A phenylalanine on a β-strand of the target, a CopG domain-containing ribbon-helix-helix protein from Alphaproteobacteria, is the most distinctive residue of the site studied here. Everything said below about binding, structures and outcomes alike, comes from computational prediction and not from measurement.

Target sequence: MIVVASDSEDEVKAPEAATTQRRVYALPTEMVERIVEYQQEKGFQSEVEAVRRLLDEALKSRDTPSKIINRFLARLEAHRVVAEAVKDVLVGHPMVEELKFQRDQVTAKITGTPQITISDSGTVSVDSPDWSWIPNSRSAPFGPGRLDDGDPPF

Starting sequence of the 91-residue minibinder: QSLIDYVYNLAVVVAQFFPDEDEYITFRIKEDGDLELRFNNGEPIKFKPGDDLDEFEEALVDYLRNMDDGDDDDSKLARNLIRAFEALKKQ

Here is the predicted structure of the unmutated complex.
Amino acid sequence: MIVVASDSEDEVKAPEAATTQRRVYALPTEMVERIVEYQQEKGFQSEVEAVRRLLDEALKSRDTPSKIINRFLARLEAHRVVAEAVKDVLVGHPMVEELKFQRDQVTAKITGTPQITISDSGTVSVDSPDWSWIPNSRSAPFGPGRLDDGDPPF
Amino acid sequence: QSLIDYVYNLAVVVAQFFPDEDEYITFRIKEDGDLELRFNNGEPIKFKPGDDLDEFEEALVDYLRNMDDGDDDDSKLARNLIRAFEALKKQ
Repeated sequence: MIVVASDSEDEVKAPEAATTQRRVYALPTEMVERIVEYQQEKGFQSEVEAVRRLLDEALKSRDTPSKIINRFLARLEAHRVVAEAVKDVLVGHPMVEELKFQRDQVTAKITGTPQITISDSGTVSVDSPDWSWIPNSRSAPFGPGRLDDGDPPF
Repeated sequence: QSLIDYVYNLAVVVAQFFPDEDEYITFRIKEDGDLELRFNNGEPIKFKPGDDLDEFEEALVDYLRNMDDGDDDDSKLARNLIRAFEALKKQ
């Protein structure tokens, strides 16, 4: 039994995890000019905010449909409400081409996919029997592979 | 705050007020960047990302009032959607 009581409980805070990191990049002058034009067009207070928006859009455009679906399911498990998961994952995502909202489910058309319907229970349905997605397999209540496209449950 | 974000949030909130599971609202982004909002199989409301928010809200209300013109099912849907829109504005 080792009780190492620190006499200095003055440090009650754990070290904060970094929420931002600083990087230095040299960019072509004409690219910087385009970034500043974007900043002015959108009315951002800072150039760095314009850069963050541009990079976020570009990085989201590289998402796979499976990644989007899995992120949505994770948020749905956390929120238990389809509408909140839609707000977190699908709204404003550059690869989402069409959203159809119903009371207890959402249907999404993502670039390169058929229509994908996800219910509040986490059931994923597609209207194309040849299309599938790669579930993350870790979440228990919404489990991977809850597709209702006519395939056997697996 | 962009009009696209407003319309997405509107669609999400409005869908929670639908009386039936079969009712839906569709938001589509066309290849040329133009946008469409549609209630069930109705005519789409077309708009552009740079349109004024207040003008969009007026067009939406006018659209819903025209839906409330003579058809029982369409009239009931239109009234429910107007209620949902007004509830959204109070938040």

The phenylalanine is the target's Phe101, on a strand running from Glu97 to Gln102. The binder lays its first strand alongside, with Ile25, Phe27 and Ile29 forming backbone hydrogen bonds to the target's Phe101, Leu99 and Glu97, respectively. Its first helix brings Ala11, Val12 and Ala15 against Phe101, and the loop joining helix to strand reaches the target's Gln102 and Arg103. All substitutions are in the binder, and each variant is built on and compared with the incumbent, the best design so far.

The first variant is D20N/E21R/T26N. In the binder's loop, Asp20 grazes the target's Arg103 and the backbone of Glu21 bonds to Gln102, while Thr26, on the strand, rests against Glu98. The variant is inferior by the score. Arg21 keeps the backbone bond and adds a salt bridge to the target's Asp104, but Asn20 and Asn26 make little contact. Losing threonine, whose branched side chain favors strands, may outweigh the new charge pair.

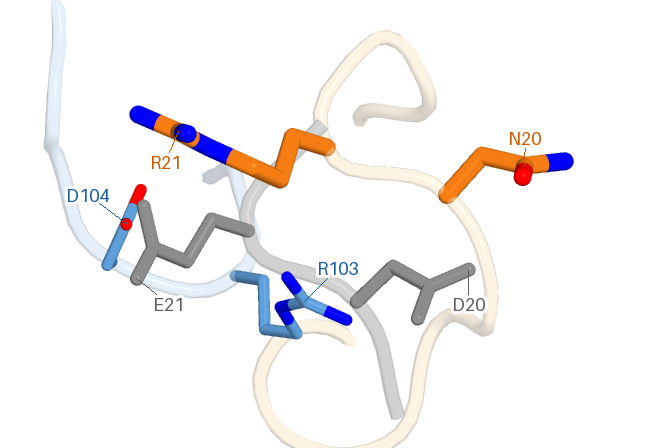
E21R and D20N near the target's Arg103 and Asp104, with old side chains gray, new ones orange and target residues blue. The close-ups each come from a single predicted structure, whose polar contacts are dashed; a bond that most other predictions lack is treated as absent in the text.

A15R/F27Y alters the helical alanine that lies against the target's Phe101 and the strand residue paired with Leu99. By the score, this design is inferior. Tyr27 preserves the pairing and contacts both of those side chains. Arg15 bonds to the backbone of the target's Gln102 but brings its positive charge close to Arg103, and the binder's Val12 loses Ala83 and Phe101. A long side chain at position 15 plausibly disturbs the seating of the helix.

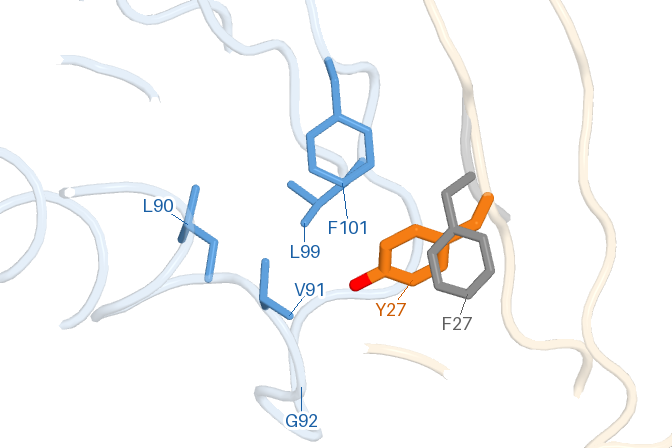
F27Y with the target's Val91, Leu99 and Phe101.

In A11G/F18A/R28Q, the outgoing Ala11 contacts the target's Phe101, Phe18 skims Phe101 and Arg103, and Arg28 skims Glu97 and Glu98. The result is inferior by the score, and the prediction cannot place the binder reliably. No new contacts can therefore be read, although glycine tends to destabilize helices and both helical substitutions remove nonpolar surface near Phe101.

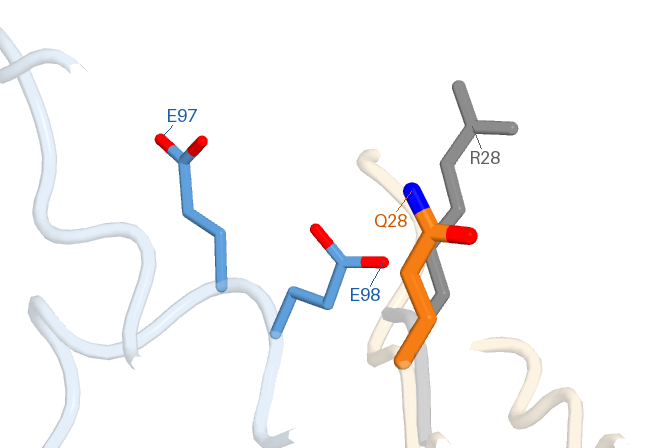
R28Q beside the target's Glu97 and Glu98.

Y8H/F27N replaces two binder aromatics: Tyr8, which leans from the helix onto the target's Val91, and Phe27, the backbone partner of Leu99. The score marks it as inferior. His8 nonetheless touches the target's Ala83, Val86, Lys87, Val91 and Phe101 and bonds to the Ala83 backbone, while Asn27 retains the strand pairing. A likely cost is the presence of more polar groups in a largely hydrophobic patch.

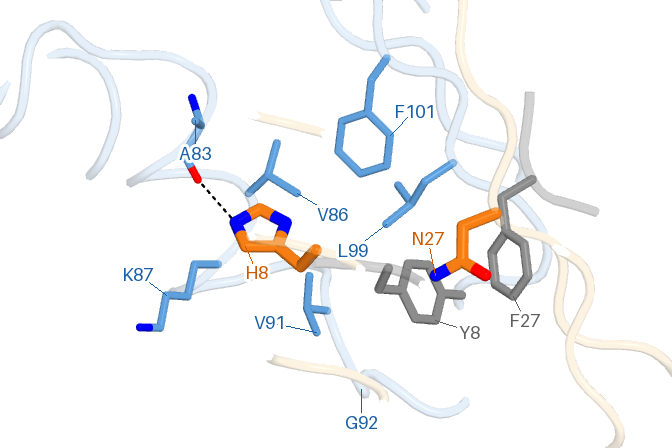
Y8H and F27N among the target's Ala83, Val86, Val91, Leu99 and Phe101.

A15E/I29N changes the alanine against the target's Phe101 and the isoleucine whose backbone pairs with Glu97. It proves inferior by the score. Asn29 maintains the pairing, but Glu15 lies against the target's Ala83 and Arg103 instead of Phe101, which the binder's Val12 also loses. Since either charge at position 15 accompanies this loss, size may matter more than sign.

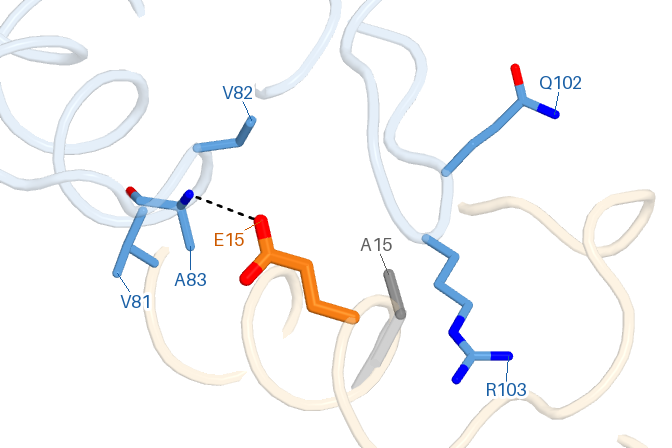
A15E near the target's Val82, Ala83 and Arg103.

F18D/E23R/F27V combines two binder positions that only brush the target, Phe18 near Phe101 and Arg103 and Glu23 near Phe101 and Gln102, with the strand residue opposite Leu99. This combination is inferior by the score. Val27 keeps the backbone bond and gains contact with the target's Phe101, whereas Asp18 only grazes Arg103 and Arg23 finds no lasting partner. The cost may lie with these two charged substitutions, though neither is tested alone.

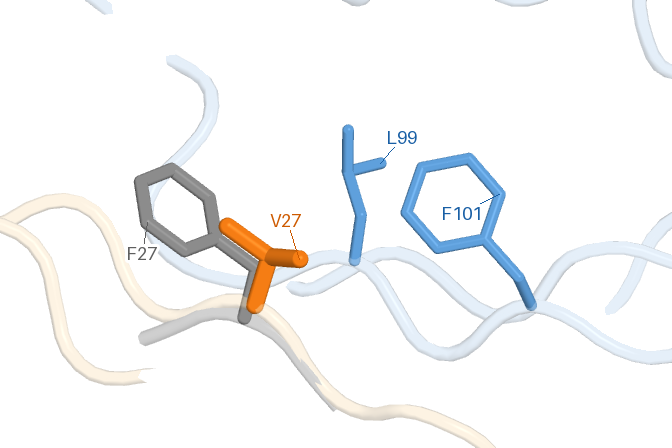
F27V next to the target's Leu99 and Phe101.

Y24W/I29W places tryptophan at both ends of the binder's strand, where Tyr24 lies across the target's Lys100 and Gln102 and Ile29 pairs with Glu97. The variant is inferior to the incumbent by the score. Trp24 reproduces the tyrosine's contacts, and Trp29 reaches the target's Val91 and Leu99 but gives up the backbone bond. Its large ring may fit this end of the strand poorly.

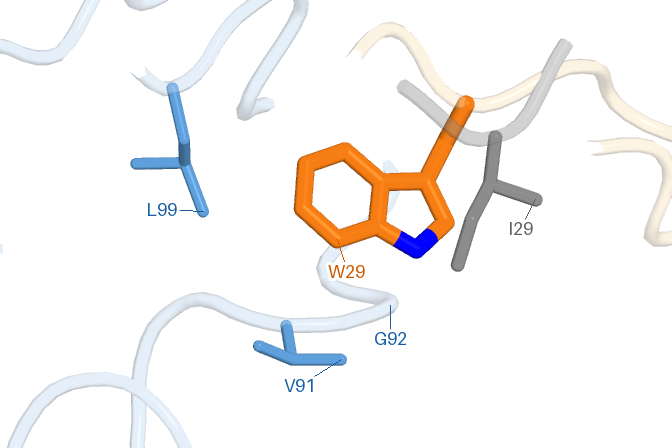
I29W with the target's Val91, Gly92 and Leu99.

In A15F/E21S, the residues exchanged are the alanine facing the target's Phe101 and the loop glutamate bonded through its backbone to Gln102. The outcome is inferior by the score. Phe15 contacts both target residues, and the binder's Tyr8 and Phe27 gain contacts, but Ser21 forfeits the backbone bond and Val12 again leaves Phe101. Even a hydrophobic enlargement at position 15 appears to displace its neighbor.

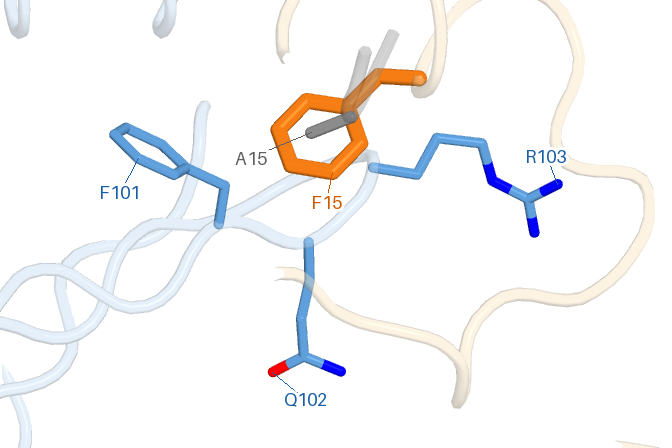
A15F beside the target's Phe101, Gln102 and Arg103.

N9W/A11Y enlarges two residues of the binder's helix: Asn9, at the fringe of the target's Lys87, and Ala11, against Phe101. The score finds it inferior. Trp9 has no persistent partner, while Tyr11 contacts the target's Ala83 and Phe101 and bonds to the Gln102 backbone. Meanwhile, the binder's Tyr8 loses Val91 and Val12 loses Ala83 and Phe101, suggesting that the new tyrosine wedges the helix out of place.

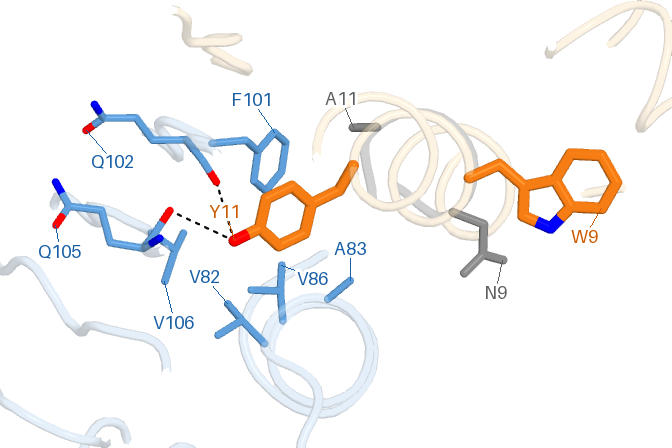
A11Y and N9W with the target's Ala83, Val86, Phe101 and Gln102.

E21R/F27D alters the binder residues whose backbones bond to the target's Gln102 and Leu99. It is far inferior by the score, and no dependable arrangement of the complex emerges. Arg21 has already appeared in a variant that suffered less, so suspicion falls on Asp27, which favors strands poorly and would put a charge beside the target's nonpolar Leu99 and Phe101.

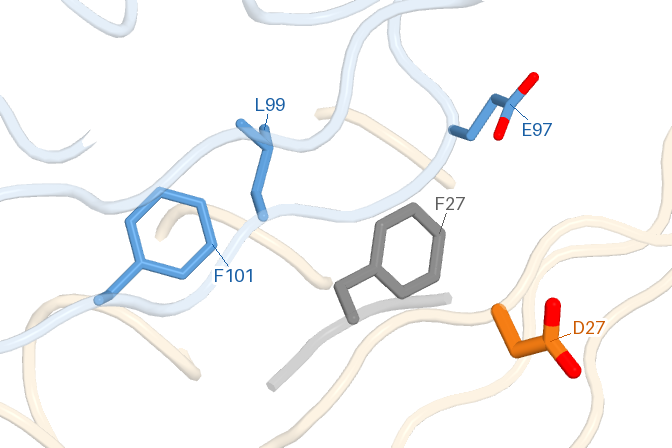
F27D, overlaid on the incumbent's pose, near the target's Glu97, Leu99 and Phe101.

A15F/E21I returns to the alanine on the target's Phe101 and the glutamate bonded to Gln102. By the score it is inferior by a wide margin, with the binder's placement left uncertain. It differs from A15F/E21S only at position 21, so isoleucine is tolerated less well than serine in this background, perhaps because a branched, nonpolar side chain suits the acidic loop poorly.

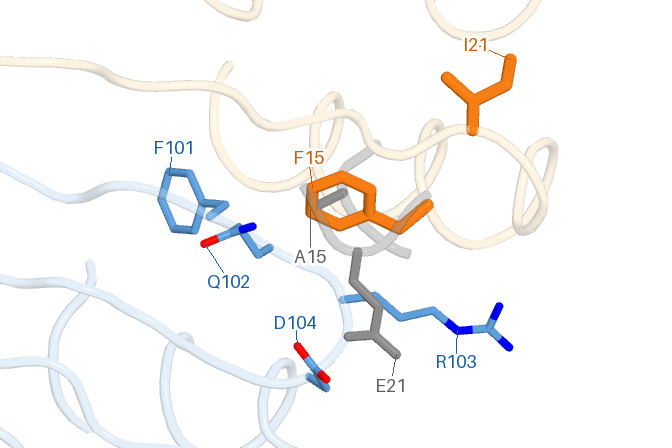
A15F and E21I with the target's Phe101, Gln102, Arg103 and Asp104.

N9Q/I29P changes the helical asparagine that grazes the target's Lys87 and the isoleucine paired with Glu97. This variant is superior by the score and becomes the incumbent. Gln9 makes no sustained contact, and Pro29, which lacks an amide hydrogen, gives up the pairing and only brushes the target's Val96 and Glu97. The contacts do not explain the gain. Proline may stiffen the end of the strand, or glutamine may favor the helix more than asparagine does.

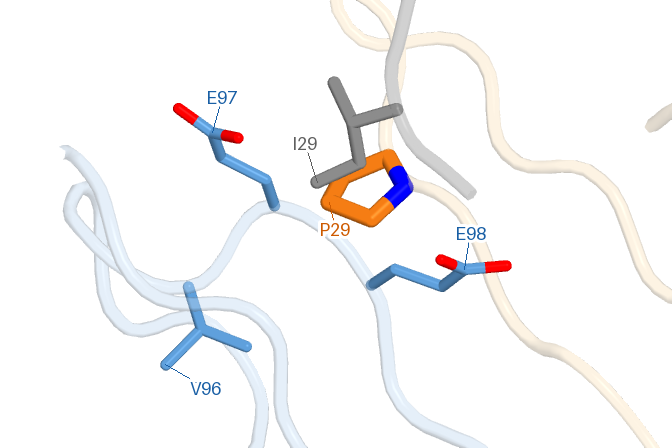
I29P beside the target's Val96, Glu97 and Glu98.

Y8K/T26K introduces two lysines. In the new incumbent, Tyr8 bonds to the backbone of the target's Ala83 and lies against Val86, Lys87 and Val91, while Thr26 rests on Glu98. The variant is greatly inferior by the score and yields no trustworthy pose. Lys8 would bring a charge among the target's valines and near Lys87, a probable penalty that any attraction between Lys26 and Glu98 fails to offset.

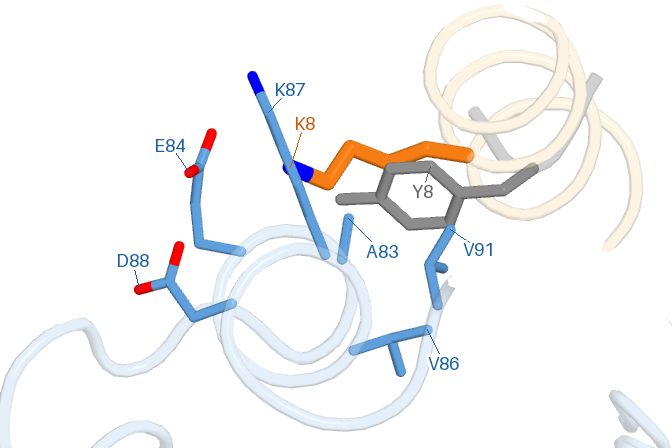
Y8K, overlaid on the incumbent's pose, near the target's Ala83, Val86, Lys87 and Val91.

Y8W/V12I enlarges the same tyrosine together with the binder's Val12, which touches the target's Ala83 and Phe101. The score shows it to be markedly inferior. Trp8 contacts only Phe101, Ile12 merely skims Lys87, and the binder's Ala15 loses Phe101 and Gln102. Both substitutions are chemically conservative, so the helical face seems to have little room for added bulk.

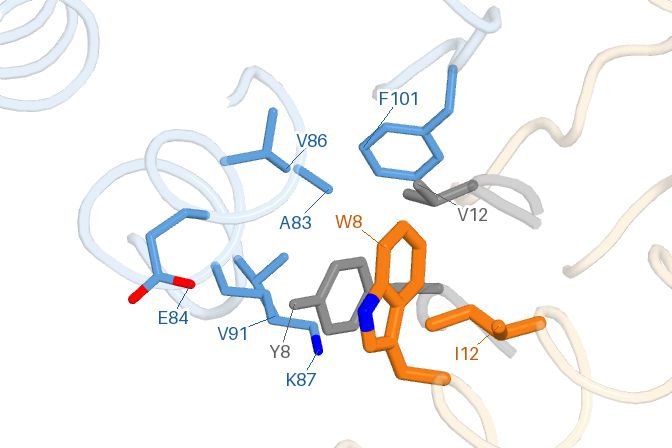
Y8W and V12I among the target's Ala83, Val86, Lys87, Val91 and Phe101.

P19M/E23D/F27V involves two loop residues in slight contact with the incumbent's partner, Pro19 at the target's Arg103 and Glu23 at Phe101 and Gln102, along with Phe27 opposite Leu99. It is superior by the score, and all three substitutions are carried forward. The backbone of Met19 bonds to Arg103, Asp23 remains peripheral, and Val27 keeps the pairing while touching Phe101. The binder's Val12 gains the target's Val82, and Glu21 loses both its bond to Gln102 and its unfavorable proximity to Asp104. A compact valine may let the helix settle more closely, but F27V also occurs in an inferior variant, so the credit belongs to the combination.

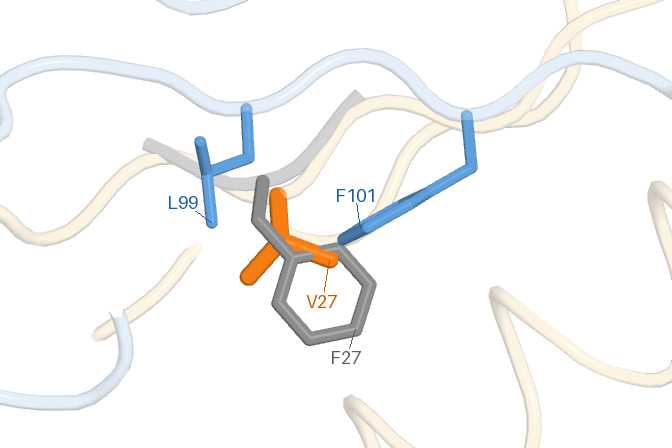
F27V with the target's Leu99 and Phe101.

In Q9W/V13N/R28S, the binder's Gln9 and Val13 have no stable target contacts, and Arg28 now lies against the target's Glu98. The variant is level with the incumbent by the score and is not adopted. Trp9 and Asn13 just reach the target's Ala83, and Ser28 hydrogen bonds to Glu98. These positions appear to lie at the tolerant margin of the interface.

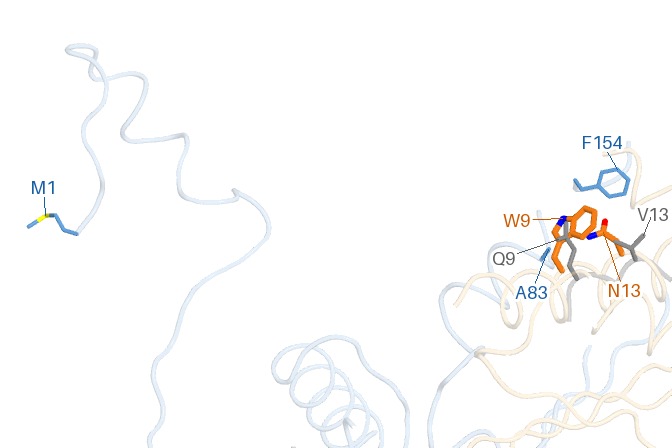
Q9W and V13N with the target's Met1, Ala83 and Phe154.

Y8I/I25W/R28N replaces Tyr8, which now spans the target's Val91, Leu99 and Phe101, along with Ile25, paired with Phe101, and Arg28, against Glu98. By the score, the design is far inferior. Ile8 contacts the target's Val86, Val91 and Phe101 but not Leu99, while Trp25 and Asn28 preserve their predecessors' interactions. So modest a change in contacts hardly accounts for the drop, which may reflect the lost tyrosine ring or strain within the binder.

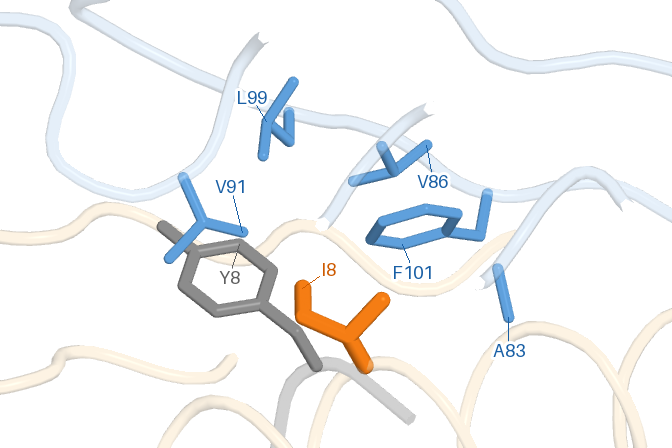
Y8I among the target's Val86, Val91, Leu99 and Phe101.

D22P/D23S/Q91L changes two loop aspartates that graze the target's Gln102, Asp23 also grazing Phe101, and the binder's terminal Gln91, which has no steady partner. The score is essentially unchanged, and the incumbent stands. Pro22 and Ser23 stay peripheral, and Leu91 remains uninvolved. The target's Arg103 gains a backbone bond from the binder's Gln16 and a salt bridge with Asp20, but such exposed polar contacts may add little.

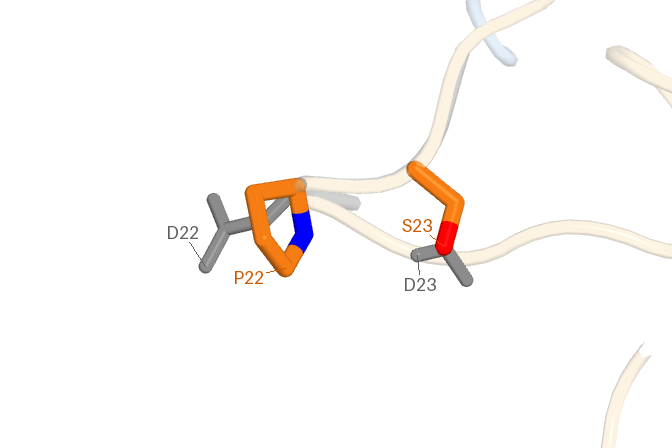
D23S and D22P, with no target residue close enough to be drawn.

The best design overall thus carries N9Q/P19M/E23D/F27V/I29P. It is far superior to the starting design by the score, and its interface is predicted with confidence.

Final sequence: QSLIDYVYQLAVVVAQFFMDEDDYITVRPKEDGDLELRFNNGEPIKFKPGDDLDEFEEALVDYLRNMDDGDDDDSKLARNLIRAFEALKKQ

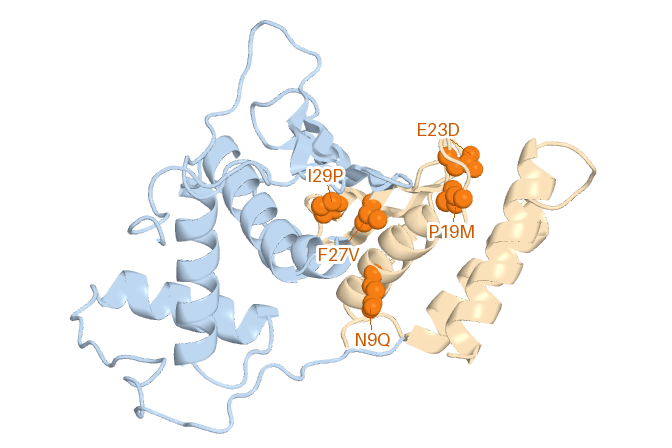
The whole final complex, with the target pale blue, the binder pale orange and side chains that differ from the start as orange spheres.

The predictions favor a binder that pairs its strand with the target's Leu99 and Phe101, through positions 27 and 25, and surrounds the Phe101 ring with compact nonpolar side chains: Ala11, Val12, Ala15 and Val27. They favor tyrosine at position 8, covering the target's Val91, Leu99 and Phe101, since every variant replacing it is inferior, although none changes it alone. Along the strand, Tyr24 lies over the target's Lys100 and Gln102 and Thr26 over Glu98, while proline is accommodated at position 29 without a backbone bond to Glu97. The loop meets the target's Arg103 through the backbone of Met19, and positions 9, 13, 22 and 23 appear more permissive. The predictions disfavor added bulk at positions 11, 12 and 15, polar or charged replacements at 8 and 27, and new hydrogen bonds or salt bridges obtained at the expense of the close fit around Phe101.